Engineer: How can a small helical binder engage a surface where greasy side chains lie among charged groups and exposed backbone? The target is small ribosomal subunit protein uS8, and the binder is a 91-residue minibinder.

Target sequence: MMTDPIADLFTRIRNGLMVRHPRVDVPGSKMKARIVEILKEEGYIKNFRIYEDDLQGIIRIYLKYAGDKPVIRGIKRVSKPGRRNYVKRDEIPKVLNGLGLAILSTSSGVMTDEKCREKGVGGEVLGLVW

Starting binder: QKEALLEFLIEFFSLFMEVSDDPYKALKKFNRFVRALQSAKTDKELKKVFKEIIEFFEETLKEFAEENPDDKELIKQFRELLKKVKKLQKQ

A model of the two together, with the target as the first chain:
């Protein structure tokens, strides 16, 4: 059993980008699917697809490049099981002066730092993307 | 001059956050520097912000190089950034 599925997602994306793969596959979950959907909506990946299998499914993530450079410059896990980083609505971090984003888990779902500020909600910071 | 320093901060912290054990703490440090830069009204205040940023960068590079002597390409990238900001400080 994987102890931190979100960290695994980020590591697979980072490793795929490092070697210039066109896509990566990860084991599926609702949380991972929501994160990947955000990455697509914010323009960090080209697309994704979910394939059914006998287990939890597979999320295929199509990686995005601008010429020779990955669009995702960095992607890092922040909160981990046993070490959570919760922020109030007035403590939502801004990432690299707005050139990146934070992904948060809130009572209203998984969303970006910008969406959290718009909705006036805080939550657990899952990761940073830039 | 403020814009150039902000560009340096972004480039440095893009690398630092990637290698940091605590990227969220690193991000909070970045945001403190940005606030200090934005609040600097005089040349004297701006020079102080430059000094604090360079001291933090020098300490961070020293610690990274001691802990990761085999990461030669990253050490080189950090050293190149340090050279750039020191040139900017002298202007």
């Amino acid at each position: 059993m994987m102890t931190d599925p979100i960290a695994d997602l980020f590591t697979r994306i980072r490793n795929g980008l490092m070697v210039r793969h066109p896509r990566v596959d990860v084991p599926g979950s609702k949380m991972k699917a929501r994160i990947v959907e955000i990455l697509k909506e914010e323009g960090y990946i080209k697309n994704f697809r979910i394939y059914e299998d006998d287990l939890q499914g597979i999320i295929r993530i199509y990686l995005k490049y601008a010429g020779d450079k990955p669009v995702i410059r960095g992607i890092k896990r922040v909160s981990k099981p046993g070490r959570r980083n919760y922020v109030k609505r007035d403590e939502i971090p801004k990432v690299l002066n707005g050139l990146g984003l934070a992904i948060l888990s809130t009572s209203s779902g998984v969303m970006t730092d910008e969406k959290c500020r718009e909705k006036g909600v805080g939550g657990e910071v899952l990761g940073l993307v830039w | 001059q403020k814009e150039a320093l902000l560009e340096f901060l972004i480039e440095f912290f893009s690398l630092f956050m990637e290698v940091s054990d605590d990227p969220y703490k690193a991000l909070k440090k970045f945001n403190r520097f940005v606030r200090a830069l934005q609040s600097a009204k005089t040349d004297k205040e701006l020079k102080k912000v430059f000094k604090e940023i360079i001291e933090f960068f020098e300490e961070t590079l020293k610690e990274f190089a001691e802990e990761n002597p085999d990461d030669k390409e990253l050490i080189k990238q950090f050293r190149e950034l340090l050279k750039k900001v020191k040139k900017l400080q002298k202007q």

Analyst: It has to cover nonpolar surface without leaving buried polar groups unpaired. All structures and outcomes here are computed predictions, not measurements.

Initially, the binder's first helix sets Ile10 against target Leu99, and Met17 against target Leu96 and Trp130. Binder Glu18 and Ser20 hydrogen-bond through their backbones to target Lys76. The second helix runs from the target's strands to its loop at Pro93 to Asn97.

Engineer: What happens with tyrosine in place of the binder's Asn31 and histidine in place of Val34?

Analyst: The mutant scores below the start, which remains the working design. His34 gains a hydrogen bond and packing with target Asn97, but Tyr31 loses asparagine's bond to the backbone of target Lys94. That may be a poor trade.

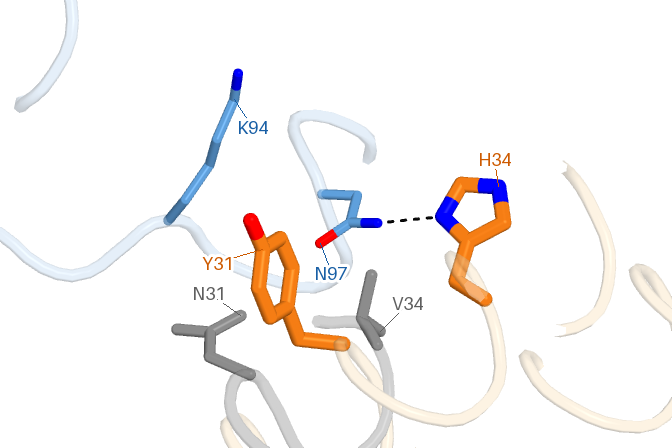
Tyrosine in place of Asn31 and histidine in place of Val34 near target Lys94 and Asn97, with old side chains gray, new ones orange and target residues blue. Throughout, dashed lines are the polar contacts of just the one model drawn; the text counts only contacts that most of the models share.

Engineer: And methionine in place of Ile10, leucine in place of Ser14 and tyrosine in place of Glu18?

Analyst: By the model, this is far less likely to bind. The original first-helix residues meet target Leu99, Trp130 and Lys76, respectively. The mutant cannot be placed reliably, so contacts cannot identify a cause.

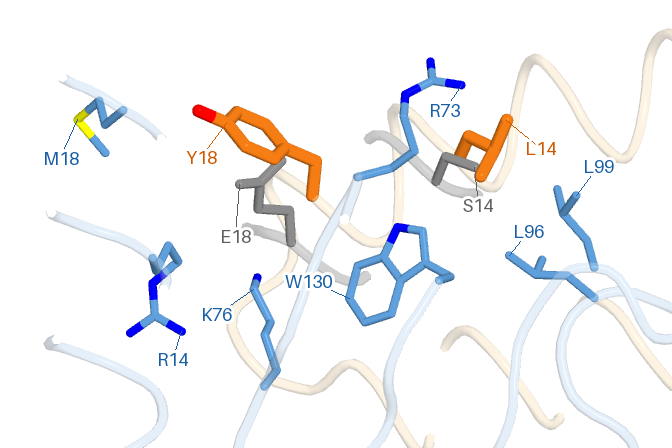
Tyrosine in place of Glu18 and leucine in place of Ser14, with target Lys76 and Trp130.

Engineer: What about valine in place of Glu18 with glutamate in place of Leu27?

Analyst: The modelled interface deteriorates. Val18 adds packing on target Trp130. Glu27 bonds to the target backbone at Leu96 and Asn97 but gives up leucine's contacts with Pro93 and Leu128, and binder Asn31 loses its bond. A carboxylate probably suits that nonpolar patch poorly.

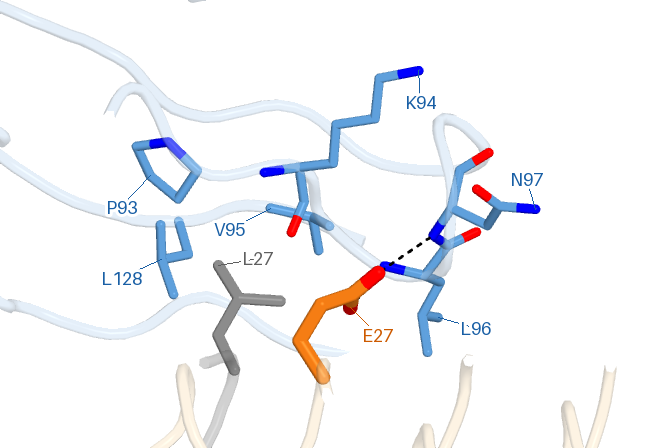
Glutamate in place of Leu27, with target Pro93, Val95 and Leu128.

Engineer: Lysine in place of Glu18, alone?

Analyst: That is expected to enhance affinity, and it enters the working design. Lys18 keeps the backbone bond to target Lys76 and lies against target Trp130, to which binder Ser14 gains a hydrogen bond. Lysine's long hydrocarbon stem plausibly suits the indole ring.

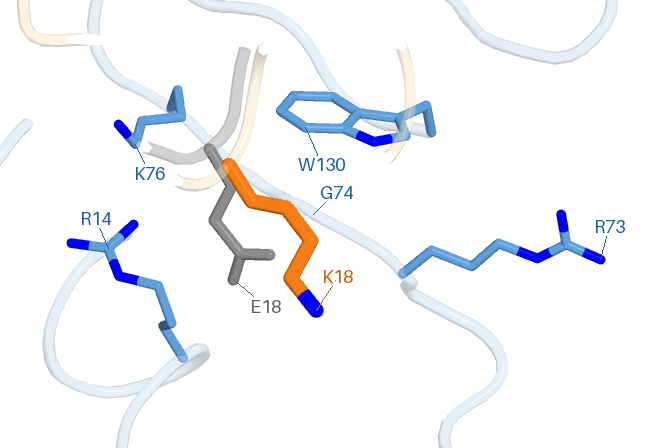
Lysine in place of Glu18, with target Arg73, Lys76 and Trp130.

Engineer: How does alanine in place of Ser20 fare?

Analyst: It scores far below the working design. This loop residue loses its backbone bond to target Lys76 and now only grazes it. Alanine has the same backbone groups, so the loss may reflect a change in the loop's preferred shape.

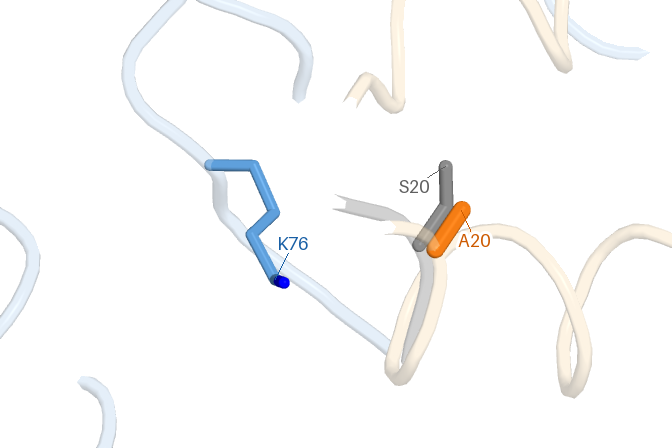
Alanine in place of Ser20, with target Lys76.

Engineer: Isoleucine in place of Tyr24, together with methionine in place of Phe57?

Analyst: The modelled interface improves, and both mutations carry forward. On the second helix, Tyr24 spreads over target Val78, Asn85, Pro93 and Val125; Ile24 settles on Val78 and Leu128, perhaps a closer aliphatic fit. Binder Lys18 also gains a bond to target Arg73's backbone. Position 57, on the third helix, has no consistent target contact either way, but could contribute indirectly.

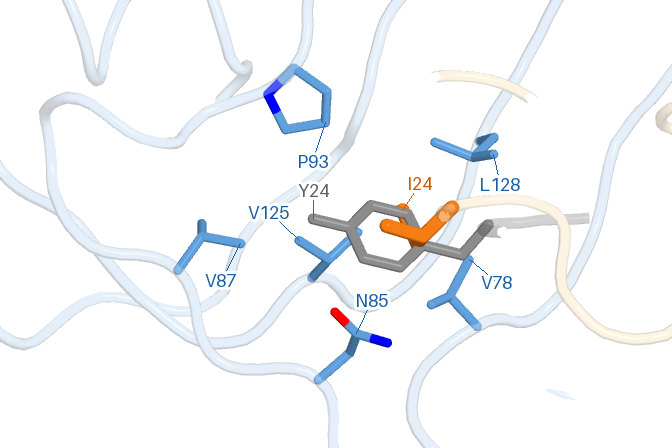
Isoleucine in place of Tyr24, with target Val78, Asn85 and Leu128.

Engineer: What does tryptophan in place of Asn31 do?

Analyst: It is expected to hurt badly. The bond to target Lys94's backbone disappears, and the indole finds no lasting contact in return. It may be too bulky to settle beside that loop.

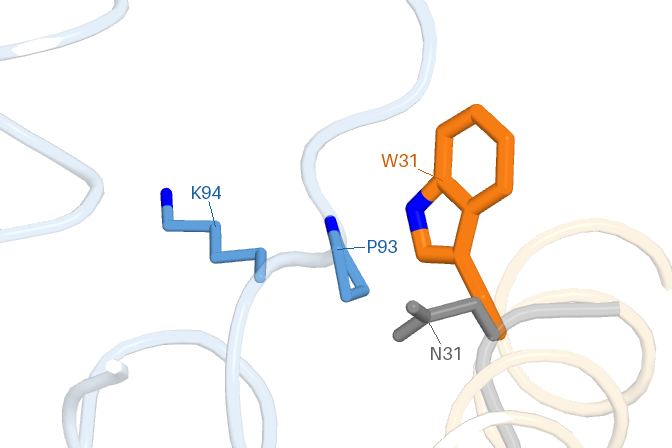
Tryptophan in place of Asn31, with target Pro93 and Lys94.

Engineer: Take phenylalanine in place of Met17, methionine in place of Ser20 and tyrosine in place of Phe30.

Analyst: Binding becomes much less likely, by the model, and no dependable arrangement emerges. Met17 and Phe30 normally both touch target Leu96, while Ser20 bonds to target Lys76. Crowding is possible, since all the replacements are larger, but their effects cannot be separated.

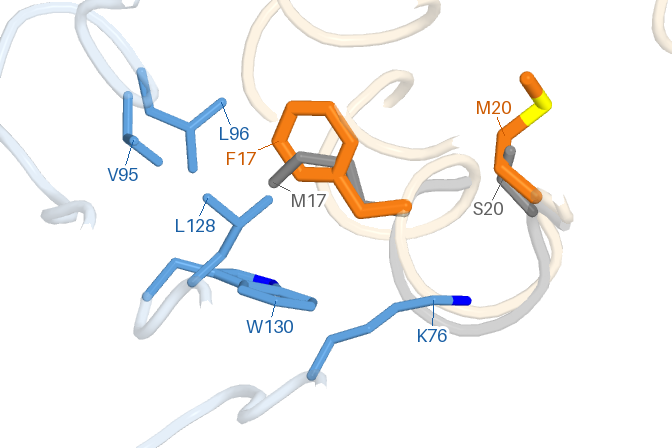
Phenylalanine in place of Met17 and methionine in place of Ser20, with target Lys76, Leu96 and Trp130.

Engineer: And arginine in place of Lys18, arginine in place of Leu27 and glutamate in place of Phe30?

Analyst: This mutant scores far below the working design. Its placement is too uncertain to read new contacts. One suspect is the charge at position 27, where leucine covers nonpolar target Pro93, Val95 and Leu128.

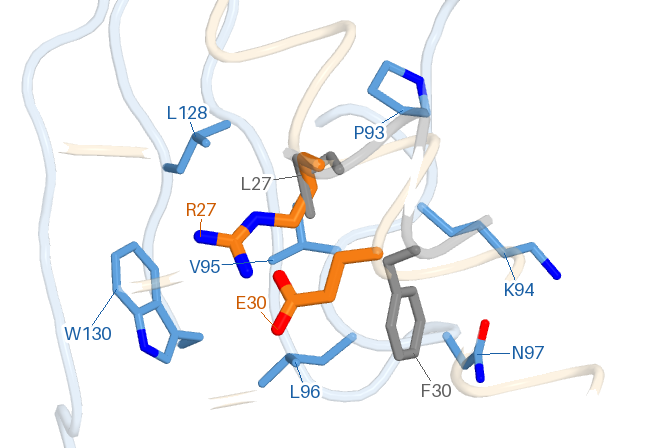
Arginine in place of Leu27 and glutamate in place of Phe30, with target Val95, Leu96 and Leu128.

Engineer: What about tyrosine in place of Asn31 by itself?

Analyst: It is expected to reduce affinity. Tyr31 keeps the bond to target Lys94's backbone, adds another to Asn97's and rests against both residues, while binder Lys18 loses its bond to target Arg73. Local gains may come at the expense of fit elsewhere.

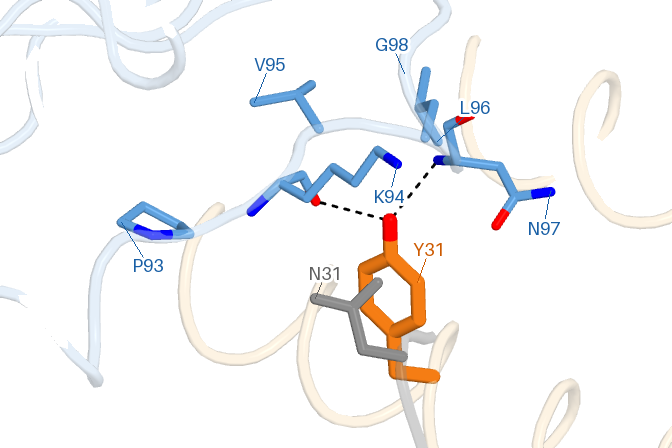
Tyrosine in place of Asn31, with target Lys94 and Asn97.

Engineer: Histidine in place of Ser14, aspartate in place of Val19 and tyrosine in place of Leu27?

Analyst: The modelled interface deteriorates sharply. His14 exchanges hydrogen bonding to target Trp130 for packing, Asp19 loses valine's faint touch on target Lys76, and Tyr27 retains only target Pro93. The binder shifts, its Glu7 forming a salt bridge with target Arg73 as Ile10 leaves target Leu99 and Met17 leaves target Leu96. The added rings may force that movement.

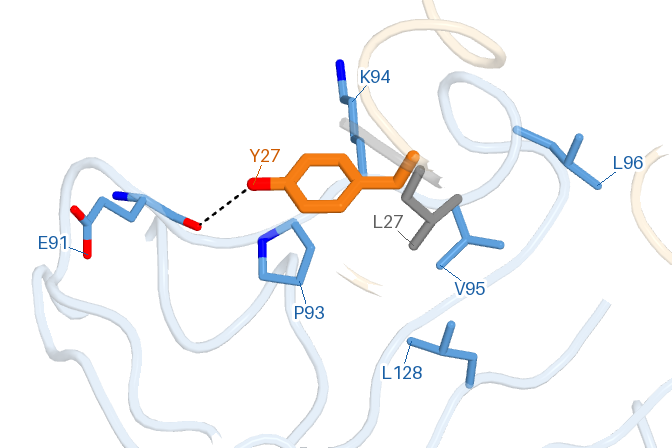
Tyrosine in place of Leu27, with target Pro93, Val95 and Leu128.

Engineer: How about glutamine in place of Asn31?

Analyst: That scores below the working design. Both amides bond to target Lys94's backbone, so the contacts do not explain it. The longer, more flexible side chain might cost more to hold in position.

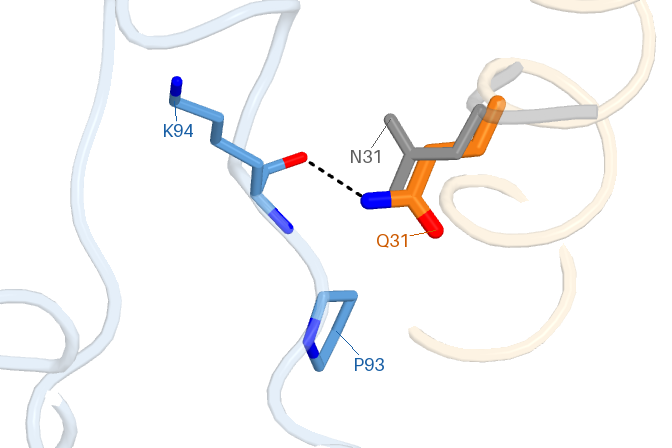
Glutamine in place of Asn31, with target Pro93 and Lys94.

Engineer: Consider isoleucine in place of Phe13, leucine in place of Met17 and valine in place of Ile24.

Analyst: Together they are expected to hurt. Ile13 makes fuller contact with target Leu96, Leu17 trades that residue for target Leu128, and Val24 moves from target Val78 and Leu128 to Asn85 and Val125. Binder Phe30 also comes away from target Leu96 and Asn97. No single mutation can be blamed for this reshuffling.

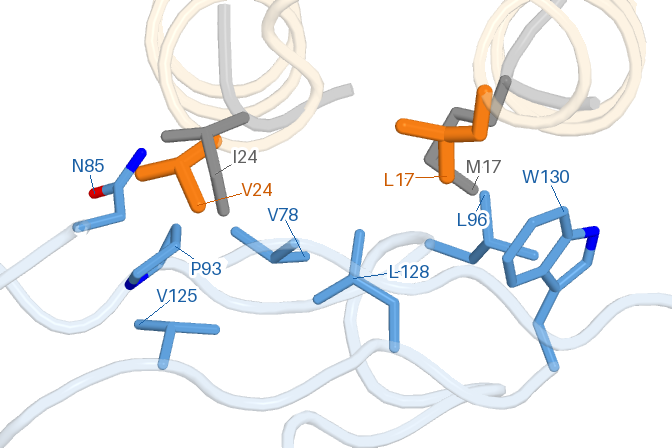
Valine in place of Ile24 and leucine in place of Met17, with target Val78, Leu128 and Trp130.

Engineer: Asparagine in place of Leu6?

Analyst: The model makes this mutant less likely to bind. Leu6 only brushes target Asn97, and Asn6 has no regular partner. Yet binder Ile10, Ser14 and Met17 all lose contacts, while Glu7 gains salt bridges to target Lys69 and Arg73. Leucine may help position the first helix.

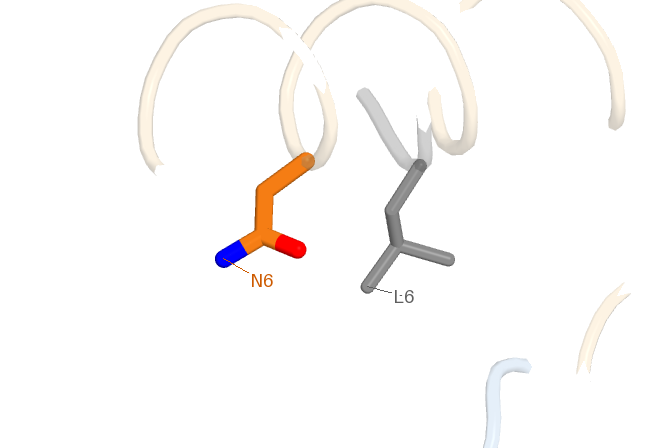
Asparagine in place of Leu6, with the old binder laid onto the new pose.

Engineer: And alanine in place of Leu27?

Analyst: It is expected to reduce affinity. Packing against target Pro93, Val95 and Leu128 gives way to a glancing contact with Lys94. A methyl group seems too short to cover the patch.

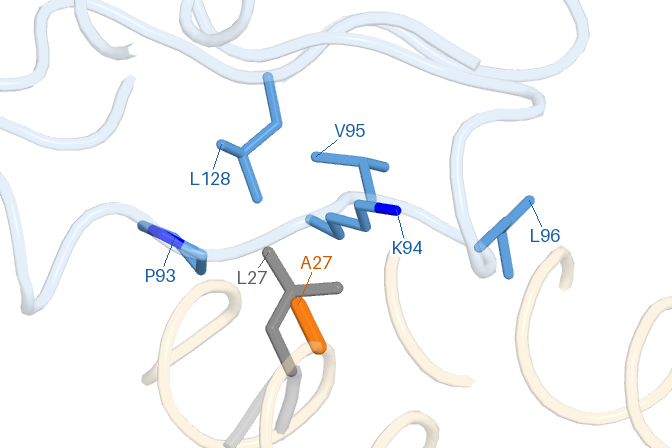
Alanine in place of Leu27, with target Pro93, Val95 and Leu128.

Engineer: What follows from leucine in place of Met17, glutamate in place of Phe30 and valine in place of Thr60?

Analyst: This mutant scores above the working design and replaces it. Leu17 preserves methionine's contacts with target Lys76, Leu96 and Trp130. Where Phe30 only packs, Glu30 hydrogen-bonds to the target backbone at Leu96 and Asn97 while still touching Leu96. Position 60, on the third helix, stays off the interface. Pairing a carboxylate with backbone NH groups may help, though that mutation is not tested alone.

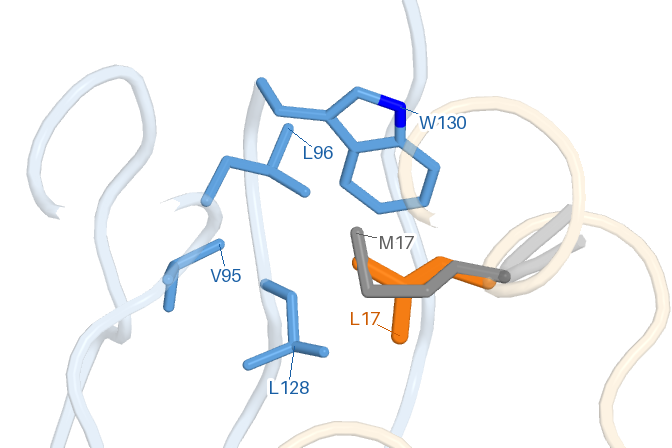
Leucine in place of Met17, with target Leu96 and Trp130.

Engineer: Glycine in place of Ser20 with threonine in place of Asn31?

Analyst: The pair is expected to hurt. Gly20 retains the backbone bond to target Lys76, but Thr31 loses asparagine's contacts with target Pro93 and Lys94. Threonine may lack the reach, and glycine could also loosen the binder's loop.

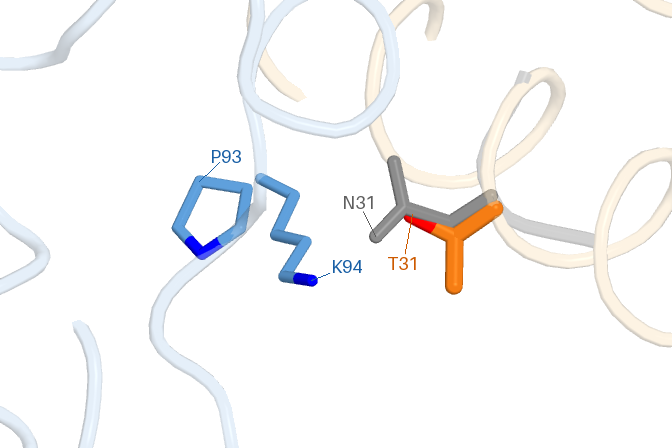
Threonine in place of Asn31, with target Pro93 and Lys94.

Engineer: What about tyrosine in place of Leu27, methionine in place of Glu30 and lysine in place of Asn31?

Analyst: By the model, it is far less likely to bind. There is no trustworthy placement to interpret, but the mutations replace both the leucine on the target's nonpolar patch and the side chains bonding to its loop backbone.

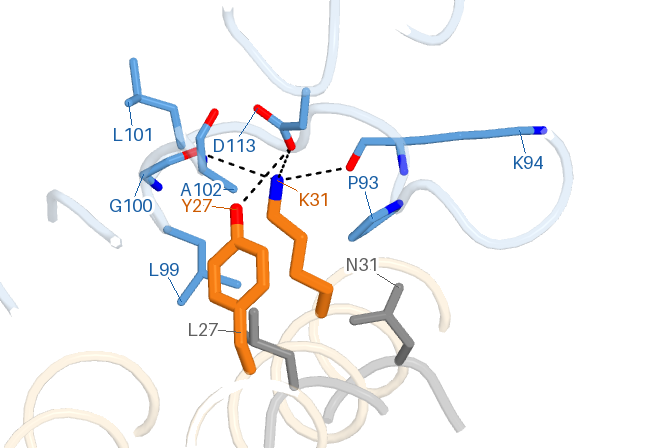
Tyrosine in place of Leu27 and lysine in place of Asn31, with target Pro93, Lys94 and Leu99.

Engineer: And phenylalanine in place of Leu27?

Analyst: The modelled interface deteriorates greatly. Phe27 still meets target Pro93 and Leu128 but loses Val95. A flat ring apparently cannot match branched leucine here, although both are hydrophobic.

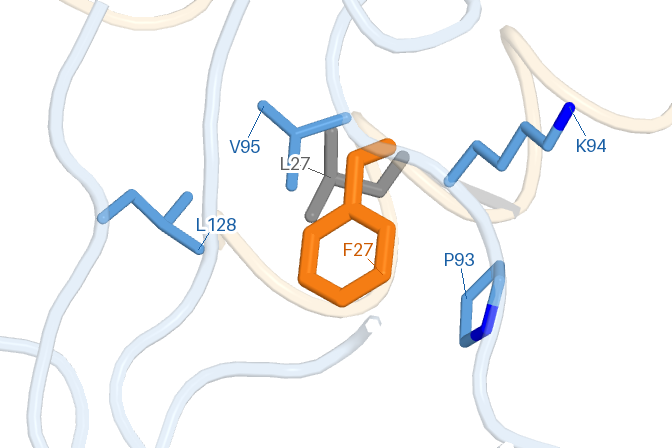
Phenylalanine in place of Leu27, with target Pro93, Val95 and Leu128.

Engineer: Which design comes out best overall?

Analyst: The one carrying Leu17, Lys18, Ile24, Glu30, Met57 and Val60. It scores far above the start, and its interface is predicted with confidence.

Final binder: QKEALLEFLIEFFSLFLKVSDDPIKALKKENRFVRALQSAKTDKELKKVFKEIIEFMEEVLKEFAEENPDDKELIKQFRELLKKVKKLQKQ

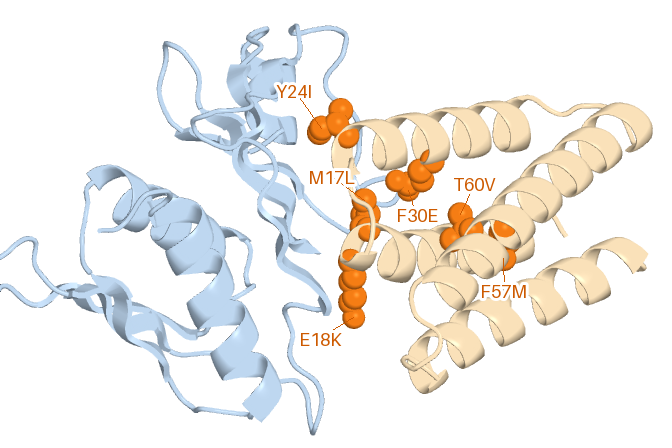
The whole final complex, with the target pale blue, the binder pale orange and side chains that differ from the start as orange spheres.

Engineer: So what does this target want from a binder?

Analyst: The predictions favor medium-sized aliphatic side chains on its nonpolar surface. Binder Ile10 covers target Leu96 and Leu99, Leu17 meets target Leu96 and Trp130, and Ile24 lies on target Val78, Asn85 and Val125. The clearest case is binder Leu27, against target Pro93, Val95 and Leu128, where both alanine and phenylalanine fall short. At binder position 18, lysine is preferred to glutamate beside target Trp130.

Around that packing, they favor hydrogen bonds involving backbone. Binder Ser14 bonds to target Trp130, and the backbones of binder positions 17, 18 and 20 engage target Lys76, with serine preferred at 20. Binder Glu30 and Asn31 pair with the target's loop backbone at Lys94, Leu96 and Asn97, with compact asparagine preferred at 31.

They argue against rings, charges or a tiny side chain at binder position 27, larger residues at 31, alanine at 20 and asparagine at 6. The evidence against charge at 27, like that for Leu17, Ile24 and Glu30, comes only from combined mutations and is less certain.